The site on tRNA sulfurtransferase considered here poses a mixed chemical problem. Aromatic and aliphatic side chains offer a greasy surface, but acidic residues, a lysine and histidines lie close around it. A binder must therefore cover the nonpolar part without leaving the charged and polar groups around it unanswered. The target, from an unclassified member of the Porticoccaceae, is shown as the chain used for modelling, which may be one domain of the protein. The binder is an antibody Fv, a heavy-chain variable domain paired with a light-chain one. Both the structures and the outcomes described below are computed from modelled complexes; nothing has been measured.

Target sequence: MASIETITQPQAEDIILDIRHPDETEQRPLIWTGNKIICLPFFQIVKHVNELDRRQSYLLYCEKGIMSRLHADSMQKSGFEKIAVFIPLP

Starting antibody, heavy chain then light chain: VH: EVKLEESGGGLVQAGGSMKLSCVASGFTSNNPNSNWVRQSPEKGLEWVAEITNSIFGGATHYAESVKGRFSISRDDSRSTVYLQMNNLRAEDTGIYYCTRDDRPGLYAMDYWGQGTSVTVSS VL: DIVLTQSPASLAVSPGQRATISCRPSESFNELGSNNLNWFQQKPGQPPKLLIYAASYRASGVPARFTGSGSGTDFSLNIHPMEEDDIAMYFCQQSLSPLQTFGGGTKLEIK

Modelled complex:
């Protein structure tokens, strides 16, 4: 399996999955334009992942990238074709 | 300030039909995951049905005991979730609660209505 | 369906002491910290109220004396110190599967 890439500049078709706890999302909103952002907290991924399109490009976001990489790896093993971690530059 | 209000319950003969409504007011989101949960003395709390938000395609899920007989739906213009119940059985008797979330991303049953009573006579 | 086995069915605890309620799912919740096991409190004549979500996170307004813990097939709700206001039924609930289920409930009373 390919290693999970880190992306700093999303492509237009990428959907960003913000996997942070809702408290963090509300306190420190991800400010990003040009891409659809979906809130899917890490503790809800397993329940809802089968309702996502495995052919869609997803970039997982959390502030440090650690949880995002773990879940991206799991999603890749489940057949997600285009998955990476999003870490926006300062 | 937020409120979920169920209605449409009552007495019905076995084999009959009934439609429950759940009206939401005061919520900041119109895109919830919504559920029906019922309660009886014999069976306790039983999850009945779910309709997911638009991010998850509005997918519907049903408990095995009601699959094929019950249908969950929603009308976003009325902030209302419905449960159509057909071919009712005595085992369907109970208090029916609607539930939903309001926090983007939580997807938990953090809001409950007061419930509407359904009695199925044999 | 995932069956949730709660124990005990009934528990009497003196005020100030510790109450512990167990919930055992028939299948493990072990994927990447996804512990979609919730706890609800229900007082007489009221709907259930969410106490704990994702095994260990307290819902808004829930006092710190309520603590959730566990993983896999072994989860618990702990109430310490027990107060009279905590007399209620307690239910666990799993939402990992699309087919959600509740435990049978535990009645908590003052000893």

Residues are numbered sequentially along each chain as shown, not by an antibody numbering scheme. In the starting model, heavy-chain Arg103 forms salt bridges with target Asp23 and Glu26, heavy-chain Phe56 lies against Leu40, His48 and Glu51, and light-chain Tyr53 hydrogen-bonds to His21. Each trial applies its changes to the incumbent, the best design so far.

The first trial makes the heavy-chain change Leu106Pro. Assuming the binder acquires it, the complex with the target is predicted to be far more stable, and the change is carried forward. Position 106 is in the third heavy-chain loop (CDR-H3). Leu106 offers a backbone hydrogen bond to target Gln44; Pro106 instead rests against Phe43, while the backbone of neighbouring Tyr107 takes up the bond to Gln44. Heavy-chain Asn33 also gains a hydrogen bond to His48. A plausible reason is that the nonpolar proline ring suits the aromatic face of Phe43.

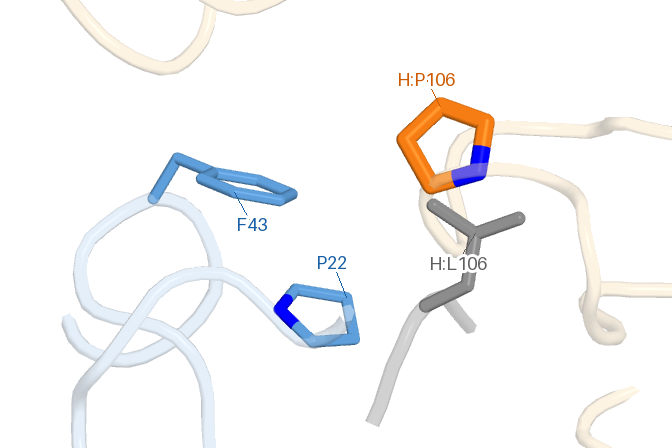
Heavy-chain Leu106Pro near target Pro22 and Phe43, with the old side chain in gray, the new one in orange and the target's residues in blue. Dashes in these pictures mark polar contacts in a single prediction; the description keeps to bonds found in a majority of the models.

The next trial combines light-chain Glu31Arg + Ser95Asp. The double variant is predicted to bind the target far less avidly than the incumbent, which stays as it is. Residue 31 lies in CDR-L1, where Glu31 has no lasting contact and Arg31 reaches Val46. Residue 95, in CDR-L3, sits beside target Lys47 both as serine and as aspartate. The whole pose shifts, and heavy-chain Arg103 loses its salt bridge with Asp23. An arginine against nonpolar Val46 is probably a poor match, but the trial cannot divide the blame between the two changes.

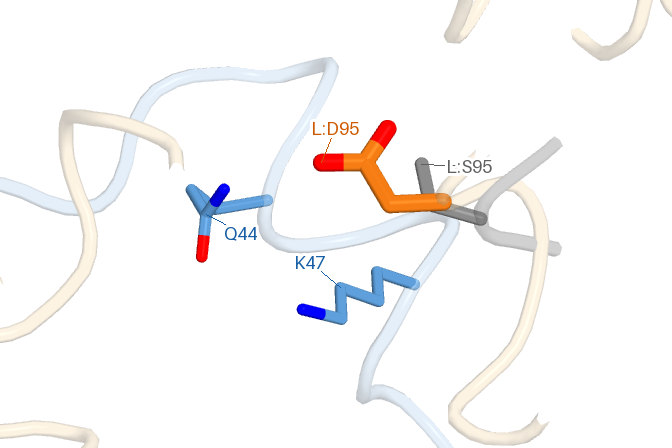
Light-chain Ser95Asp near target Gln44 and Lys47.

Heavy-chain Pro104Lys follows. Affinity for the target after this change is predicted to be greatly reduced, and the incumbent is kept. Pro104, also in CDR-H3, has no steady partner on the target at this stage, and Lys104 only grazes Pro22. Next to it, Arg103 gives up both Pro22 and its salt bridge with Asp23. The likely cost is a second positive charge beside Arg103, which may disturb that residue's hold on the acidic patch.

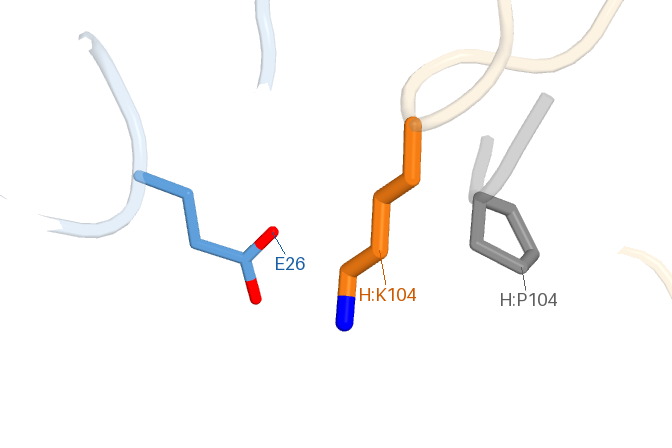
Heavy-chain Pro104Lys near target Glu26.

Heavy-chain Thr52Ser is a small change in CDR-H2. Modelled binding strength for the variant seems far lower than for the incumbent, which is retained. Thr52 makes only light contact with His48 and Glu51, and Ser52 keeps only a light touch on Glu51. Elsewhere, Asn33 loses His48 and Arg103 loses Asp23. Serine is threonine without one methyl group, and so small a loss of contact does not by itself explain so large a predicted effect.

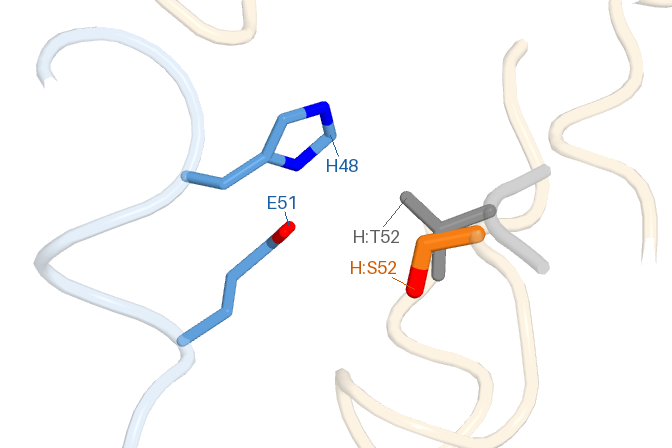
Heavy-chain Thr52Ser near target His48 and Glu51.

Two heavy-chain changes come together next, Asn33Leu + Phe56Tyr. Their predicted effect on the binder's hold on the target is a much looser grip, so neither is adopted. In the incumbent, Asn33 in CDR-H1 hydrogen-bonds to His48, and Phe56 in CDR-H2 covers Leu40, His48, Glu51 and Leu52. The modelling finds no dependable placement for the double variant, so there are no new contacts to read. Leucine cannot replace asparagine's hydrogen bond, which may contribute, but the part played by Tyr56 remains unresolved.

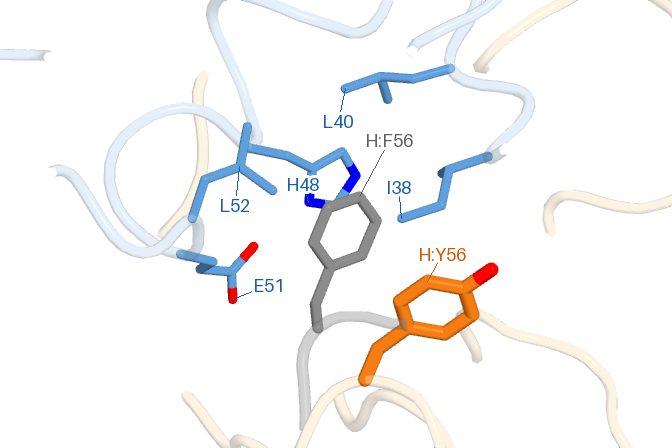
Heavy-chain Phe56Tyr, laid onto the earlier design's pose, near target Ile38, Leu40, His48, Glu51 and Leu52.

The heavy-chain change Pro32Tyr introduces a large aromatic side chain in CDR-H1. Assuming the binder acquires it, the complex is predicted to be far less stable, and the change is dropped. Pro32 has no steady contact with the target, and Tyr32 yields no trustworthy pose. The contacts therefore do not say why. Tyrosine's greater bulk may upset the loop that carries Asn33, though this is only an inference.

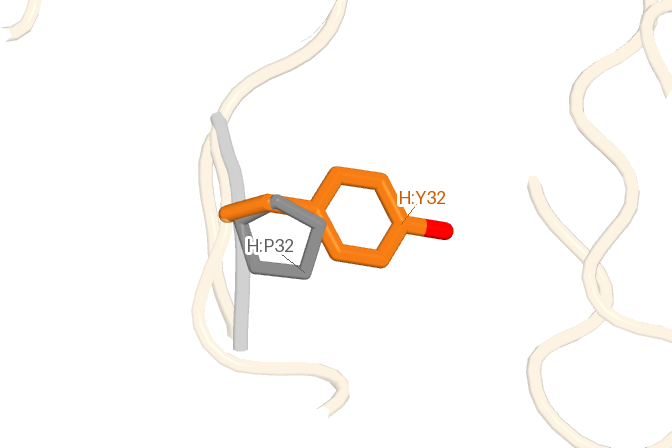
Heavy-chain Pro32Tyr, with no target residue close enough to be drawn.

Light-chain Leu32Gln is tried alone. The variant is expected to bind the target far less avidly than the incumbent, which is unchanged. Leu32, in CDR-L1, rests against Leu70 and His71 of the target. With Gln32 the model no longer settles into a reliable pose. The simplest inference is that a polar amide is a poor substitute for a nonpolar side chain beside Leu70.

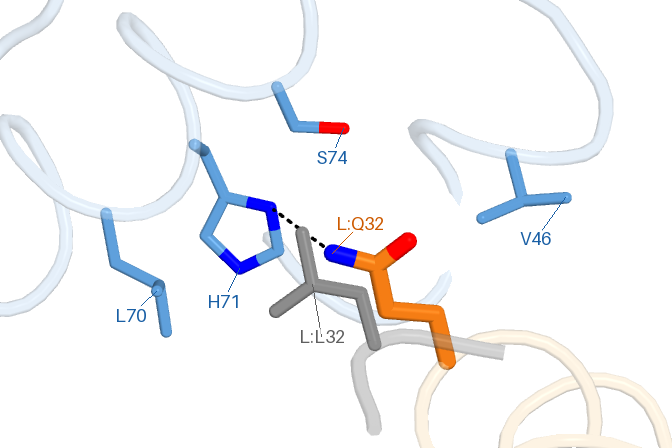
Light-chain Leu32Gln near target Val46, Leu70, His71 and Ser74.

Another light-chain pair is Ser34Ala + Ser95Asp. Affinity for the target after the two changes is predicted to be improved, and both are carried forward. Ser34, in CDR-L1, has no steady target contact in the incumbent, whereas Ala34 lies against Phe43. Asp95 stays beside Lys47, as Ser95 did, and adds a hydrogen bond to Gln44. Heavy-chain Pro104 now meets Thr25, Glu26 and Cys39, although Pro106 leaves Phe43 and Tyr107 loses Pro41. A nonpolar group facing Phe43 and an acid beside a lysine both make chemical sense. The trial does not show which matters more, and Ser95Asp fared badly in the company of Glu31Arg.

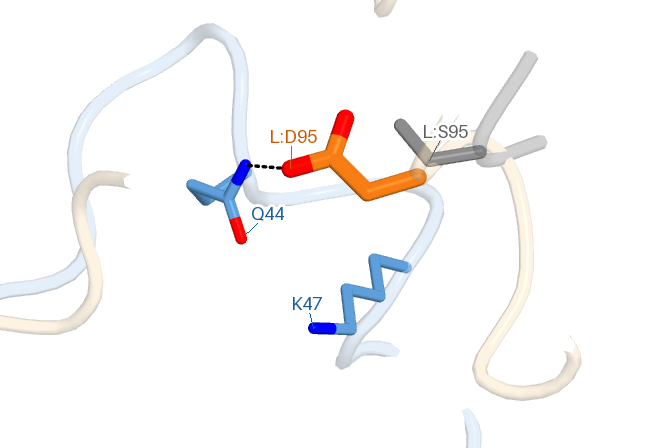
Light-chain Ser95Asp near target Gln44 and Lys47.

Light-chain Tyr53Phe removes a single hydroxyl group from a framework residue beside CDR-L2. Modelled binding strength seems far lower than for the incumbent, which stays in place. Tyr53 both hydrogen-bonds to His21 and lies against His21 and Phe43; Phe53 keeps the stacking contacts but loses the hydrogen bond. Asn33 and Arg103 also lose polar contacts elsewhere. The likely lesson is that aromatic surface alone is not enough next to His21.

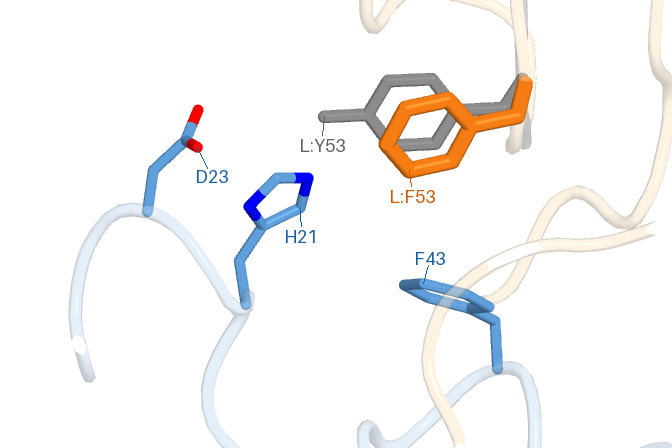
Light-chain Tyr53Phe near target His21, Asp23 and Phe43.

The heavy-chain pair Asn33Ile + Tyr107Leu comes next. The predicted effect on the binder's hold on the target is a much looser grip, and the incumbent remains. Asn33 loses its hydrogen bond to His48, and Ile33 manages only a slight contact with Gln44. Tyr107 lies against Pro22 and Phe43 and makes a backbone hydrogen bond to Gln44; Leu107 keeps little more than a brush with Gln44. Isoleucine cannot supply the lost polar contact, but the two changes are not separated here.

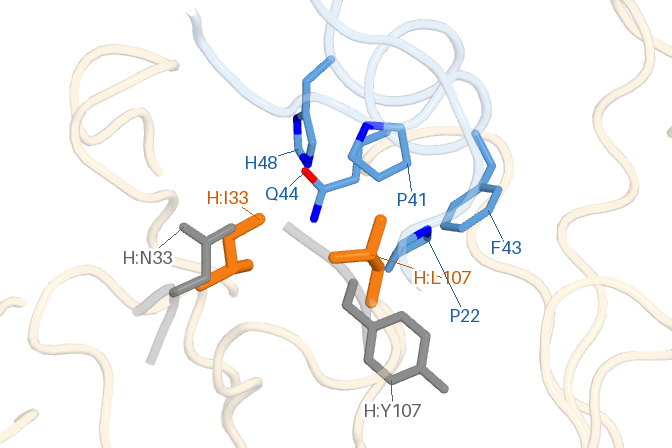
Heavy-chain Asn33Ile + Tyr107Leu near target Pro22, Pro41, Phe43, Gln44 and His48.

Heavy-chain Asp101Glu + Tyr107Leu pairs the same leucine with a different partner. Assuming the binder acquires both, the complex is predicted to be less stable, and neither is kept. Here Leu107 preserves the contacts with Pro22 and Phe43 and the backbone hydrogen bond to Gln44. Residue 101, at the start of CDR-H3, has no steady target contact as aspartate or as glutamate. The one recorded loss, light-chain Tyr57 moving off Phe42, gives only a partial explanation.

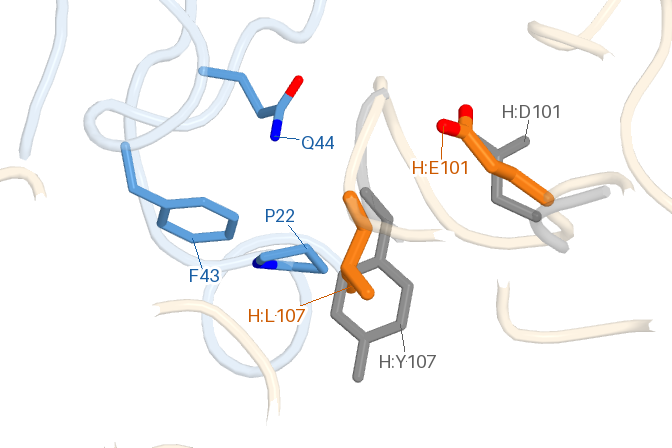
Heavy-chain Asp101Glu + Tyr107Leu near target Pro22, Phe43 and Gln44.

Heavy-chain Arg103Ala strips a charged side chain from CDR-H3. The variant is predicted to bind the target far less avidly than the incumbent, which is kept. Arg103 bridges Asp23 and Glu26 and lies against Pro22; Ala103 has no steady contact at all. Pro104 also loses Thr25 and Glu26. The probable reason is direct: two acidic residues lose their positively charged partner.

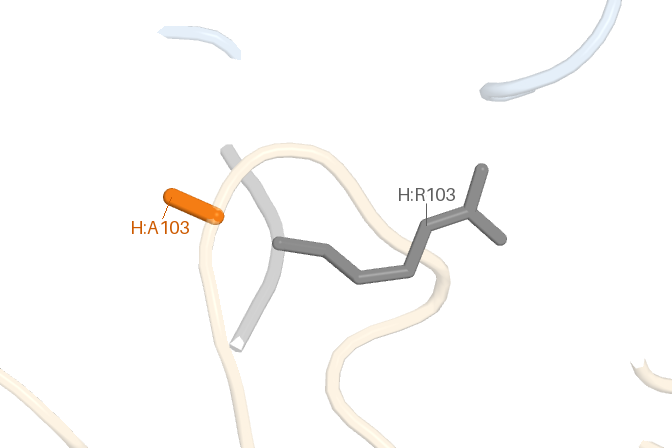
Heavy-chain Arg103Ala, with the old binder laid onto the new pose and no target residue close enough to be drawn.

Heavy-chain Asp101Glu is now tested by itself. Affinity for the target is predicted to be greatly reduced, so the incumbent still stands. Neither acid touches the target steadily, yet Asn33 loses His48 and Arg103 loses Pro22 and Asp23. Charge is conserved and only length changes, so an indirect effect through the loop is possible, though the contacts do not prove it. This change alone is enough for a poor prediction, which leaves the role of Leu107 in the earlier pair open.

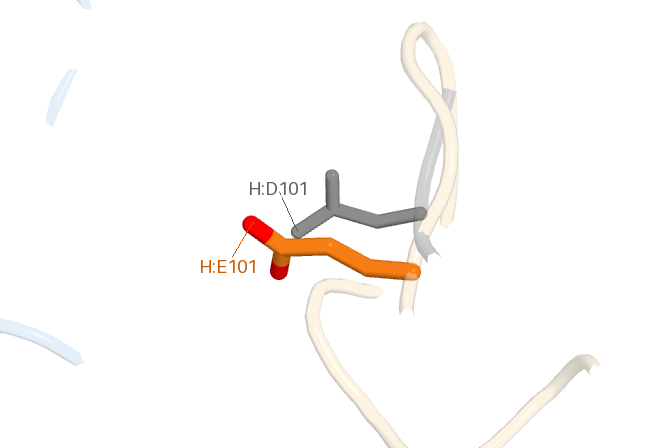
Heavy-chain Asp101Glu, with no target residue close enough to be drawn.

The next trial joins heavy-chain Gly105Lys + light-chain Ala54Ser. Modelled binding strength seems far lower than for the incumbent, and both changes are set aside. Gly105 makes slight contact with Cys39 and Pro41, while Lys105 lies against Pro22 and forms a salt bridge with Glu26. In CDR-L2, Ala54 sits against Phe43, a contact that Ser54 largely gives up. The pose shifts, and Arg103 loses Pro22 and Asp23. The new lysine may be competing with Arg103 for the same ground, so its salt bridge brings no clear net gain.

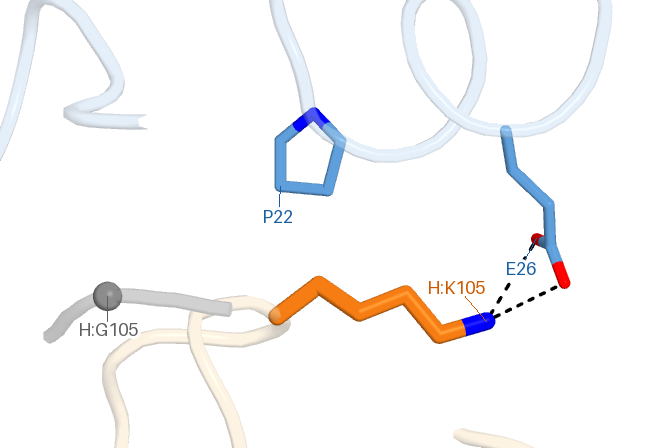
Heavy-chain Gly105Lys near target Pro22 and Glu26, with the old binder laid onto the new pose.

Light-chain Asn36Ser shortens a polar side chain in CDR-L1. The predicted effect on the binder's hold on the target is neither tighter nor looser, and the incumbent keeps Asn36. Both side chains hydrogen-bond to the backbone of Phe43. A small polar group that preserves this bond is apparently sufficient.

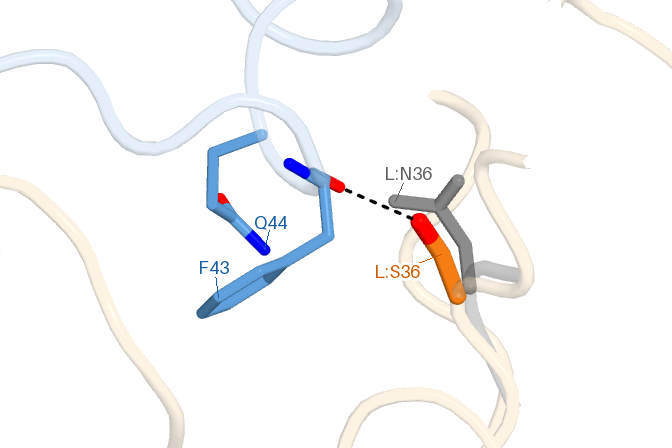
Light-chain Asn36Ser near target Phe43 and Gln44.

Heavy-chain Pro104Lys returns, now on the improved incumbent. Assuming the binder acquires it, the complex is predicted to be less stable, and proline stays. Pro104 now rests against Thr25, Glu26 and Cys39; Lys104 trades these for a salt bridge with Glu26. Arg103 again loses Pro22 and Asp23, and Asn33 loses His48. As before, a second positive charge probably interferes with Arg103 more than it helps.

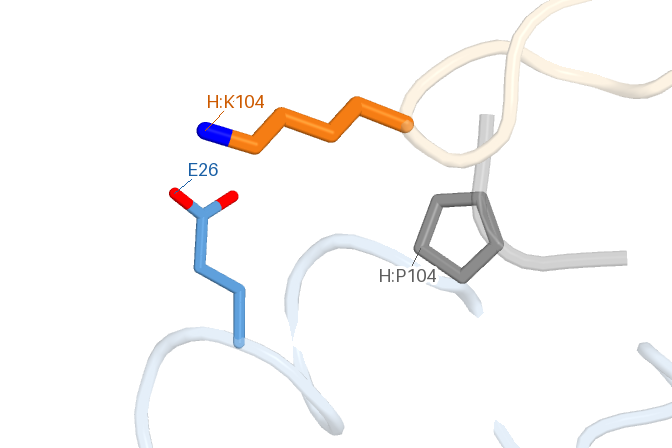
Heavy-chain Pro104Lys near target Glu26, with the old binder laid onto the new pose.

The last trial combines heavy-chain Tyr107Arg + light-chain Tyr53Ser. The double variant is predicted to bind the target far less avidly than the incumbent, and neither change is adopted. Arg107 keeps Pro22 and the backbone hydrogen bond to Gln44 and gains salt bridges with Asp23 and Glu26, but leaves Phe43. Ser53 retains the hydrogen bond to His21 but not the aromatic contact with His21 and Phe43. Arg103 loses Asp23, and heavy-chain His61 loses Glu51. Lost aromatic surface is a likely factor, though the shares of the two changes cannot be separated.

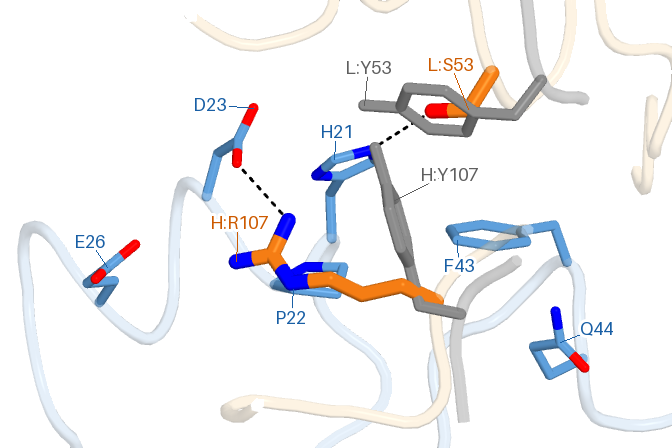
Heavy-chain Tyr107Arg + light-chain Tyr53Ser near target His21, Pro22, Asp23, Glu26, Phe43 and Gln44.

The best design overall is therefore the starting antibody with heavy-chain Leu106Pro and light-chain Ser34Ala + Ser95Asp, and it is predicted to bind far better than the start.

Final antibody, heavy chain then light chain: VH: EVKLEESGGGLVQAGGSMKLSCVASGFTSNNPNSNWVRQSPEKGLEWVAEITNSIFGGATHYAESVKGRFSISRDDSRSTVYLQMNNLRAEDTGIYYCTRDDRPGPYAMDYWGQGTSVTVSS VL: DIVLTQSPASLAVSPGQRATISCRPSESFNELGANNLNWFQQKPGQPPKLLIYAASYRASGVPARFTGSGSGTDFSLNIHPMEEDDIAMYFCQQDLSPLQTFGGGTKLEIK

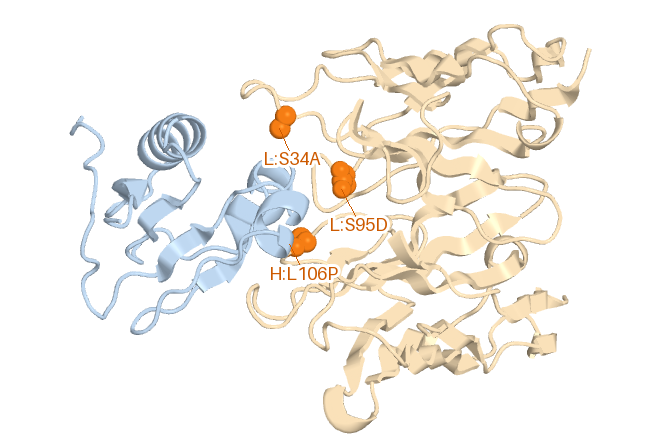
The whole final complex, with the target in pale blue, the binder in pale orange and the side chains that differ from the start as orange spheres.

Taken together, the predictions favor a binder that answers the acidic patch with one well-placed positive charge. Heavy-chain Arg103 fills that role against Asp23 and Glu26, and its removal is costly. Lysine at 104 fares poorly on both backgrounds, and lysine at 105 or arginine at 107 fares poorly in combination, so extra positive charge nearby is best avoided even where it forms a salt bridge of its own.

Around Phe43, the predictions favor compact nonpolar groups. Proline at heavy-chain 106 has the clearest support, since it was tested alone; alanine at light-chain 34 is supported only together with Asp95. That aspartate suits Lys47 and Gln44 on paper, but its value seems to depend on its company. Light-chain position 53 calls for a tyrosine, which offers both a ring and a hydroxyl to His21, and light-chain position 32 for a nonpolar side chain such as leucine beside His71. Position 36 needs only a small polar group that can reach the backbone of Phe43.

Heavy-chain Asn33, Phe56 and Tyr107 all make contacts worth preserving, to His48, to the Leu40 and Leu52 region, and to Pro22 and Phe43 respectively. Their replacements were tried only in pairs, so the need for each exact residue is less certain. Finally, heavy-chain Pro32, Thr52 and Asp101 have little or no direct contact with the target, yet the changes tried there are all predicted to be costly. The predictions favor leaving such supporting positions alone, even where the contacts do not explain why.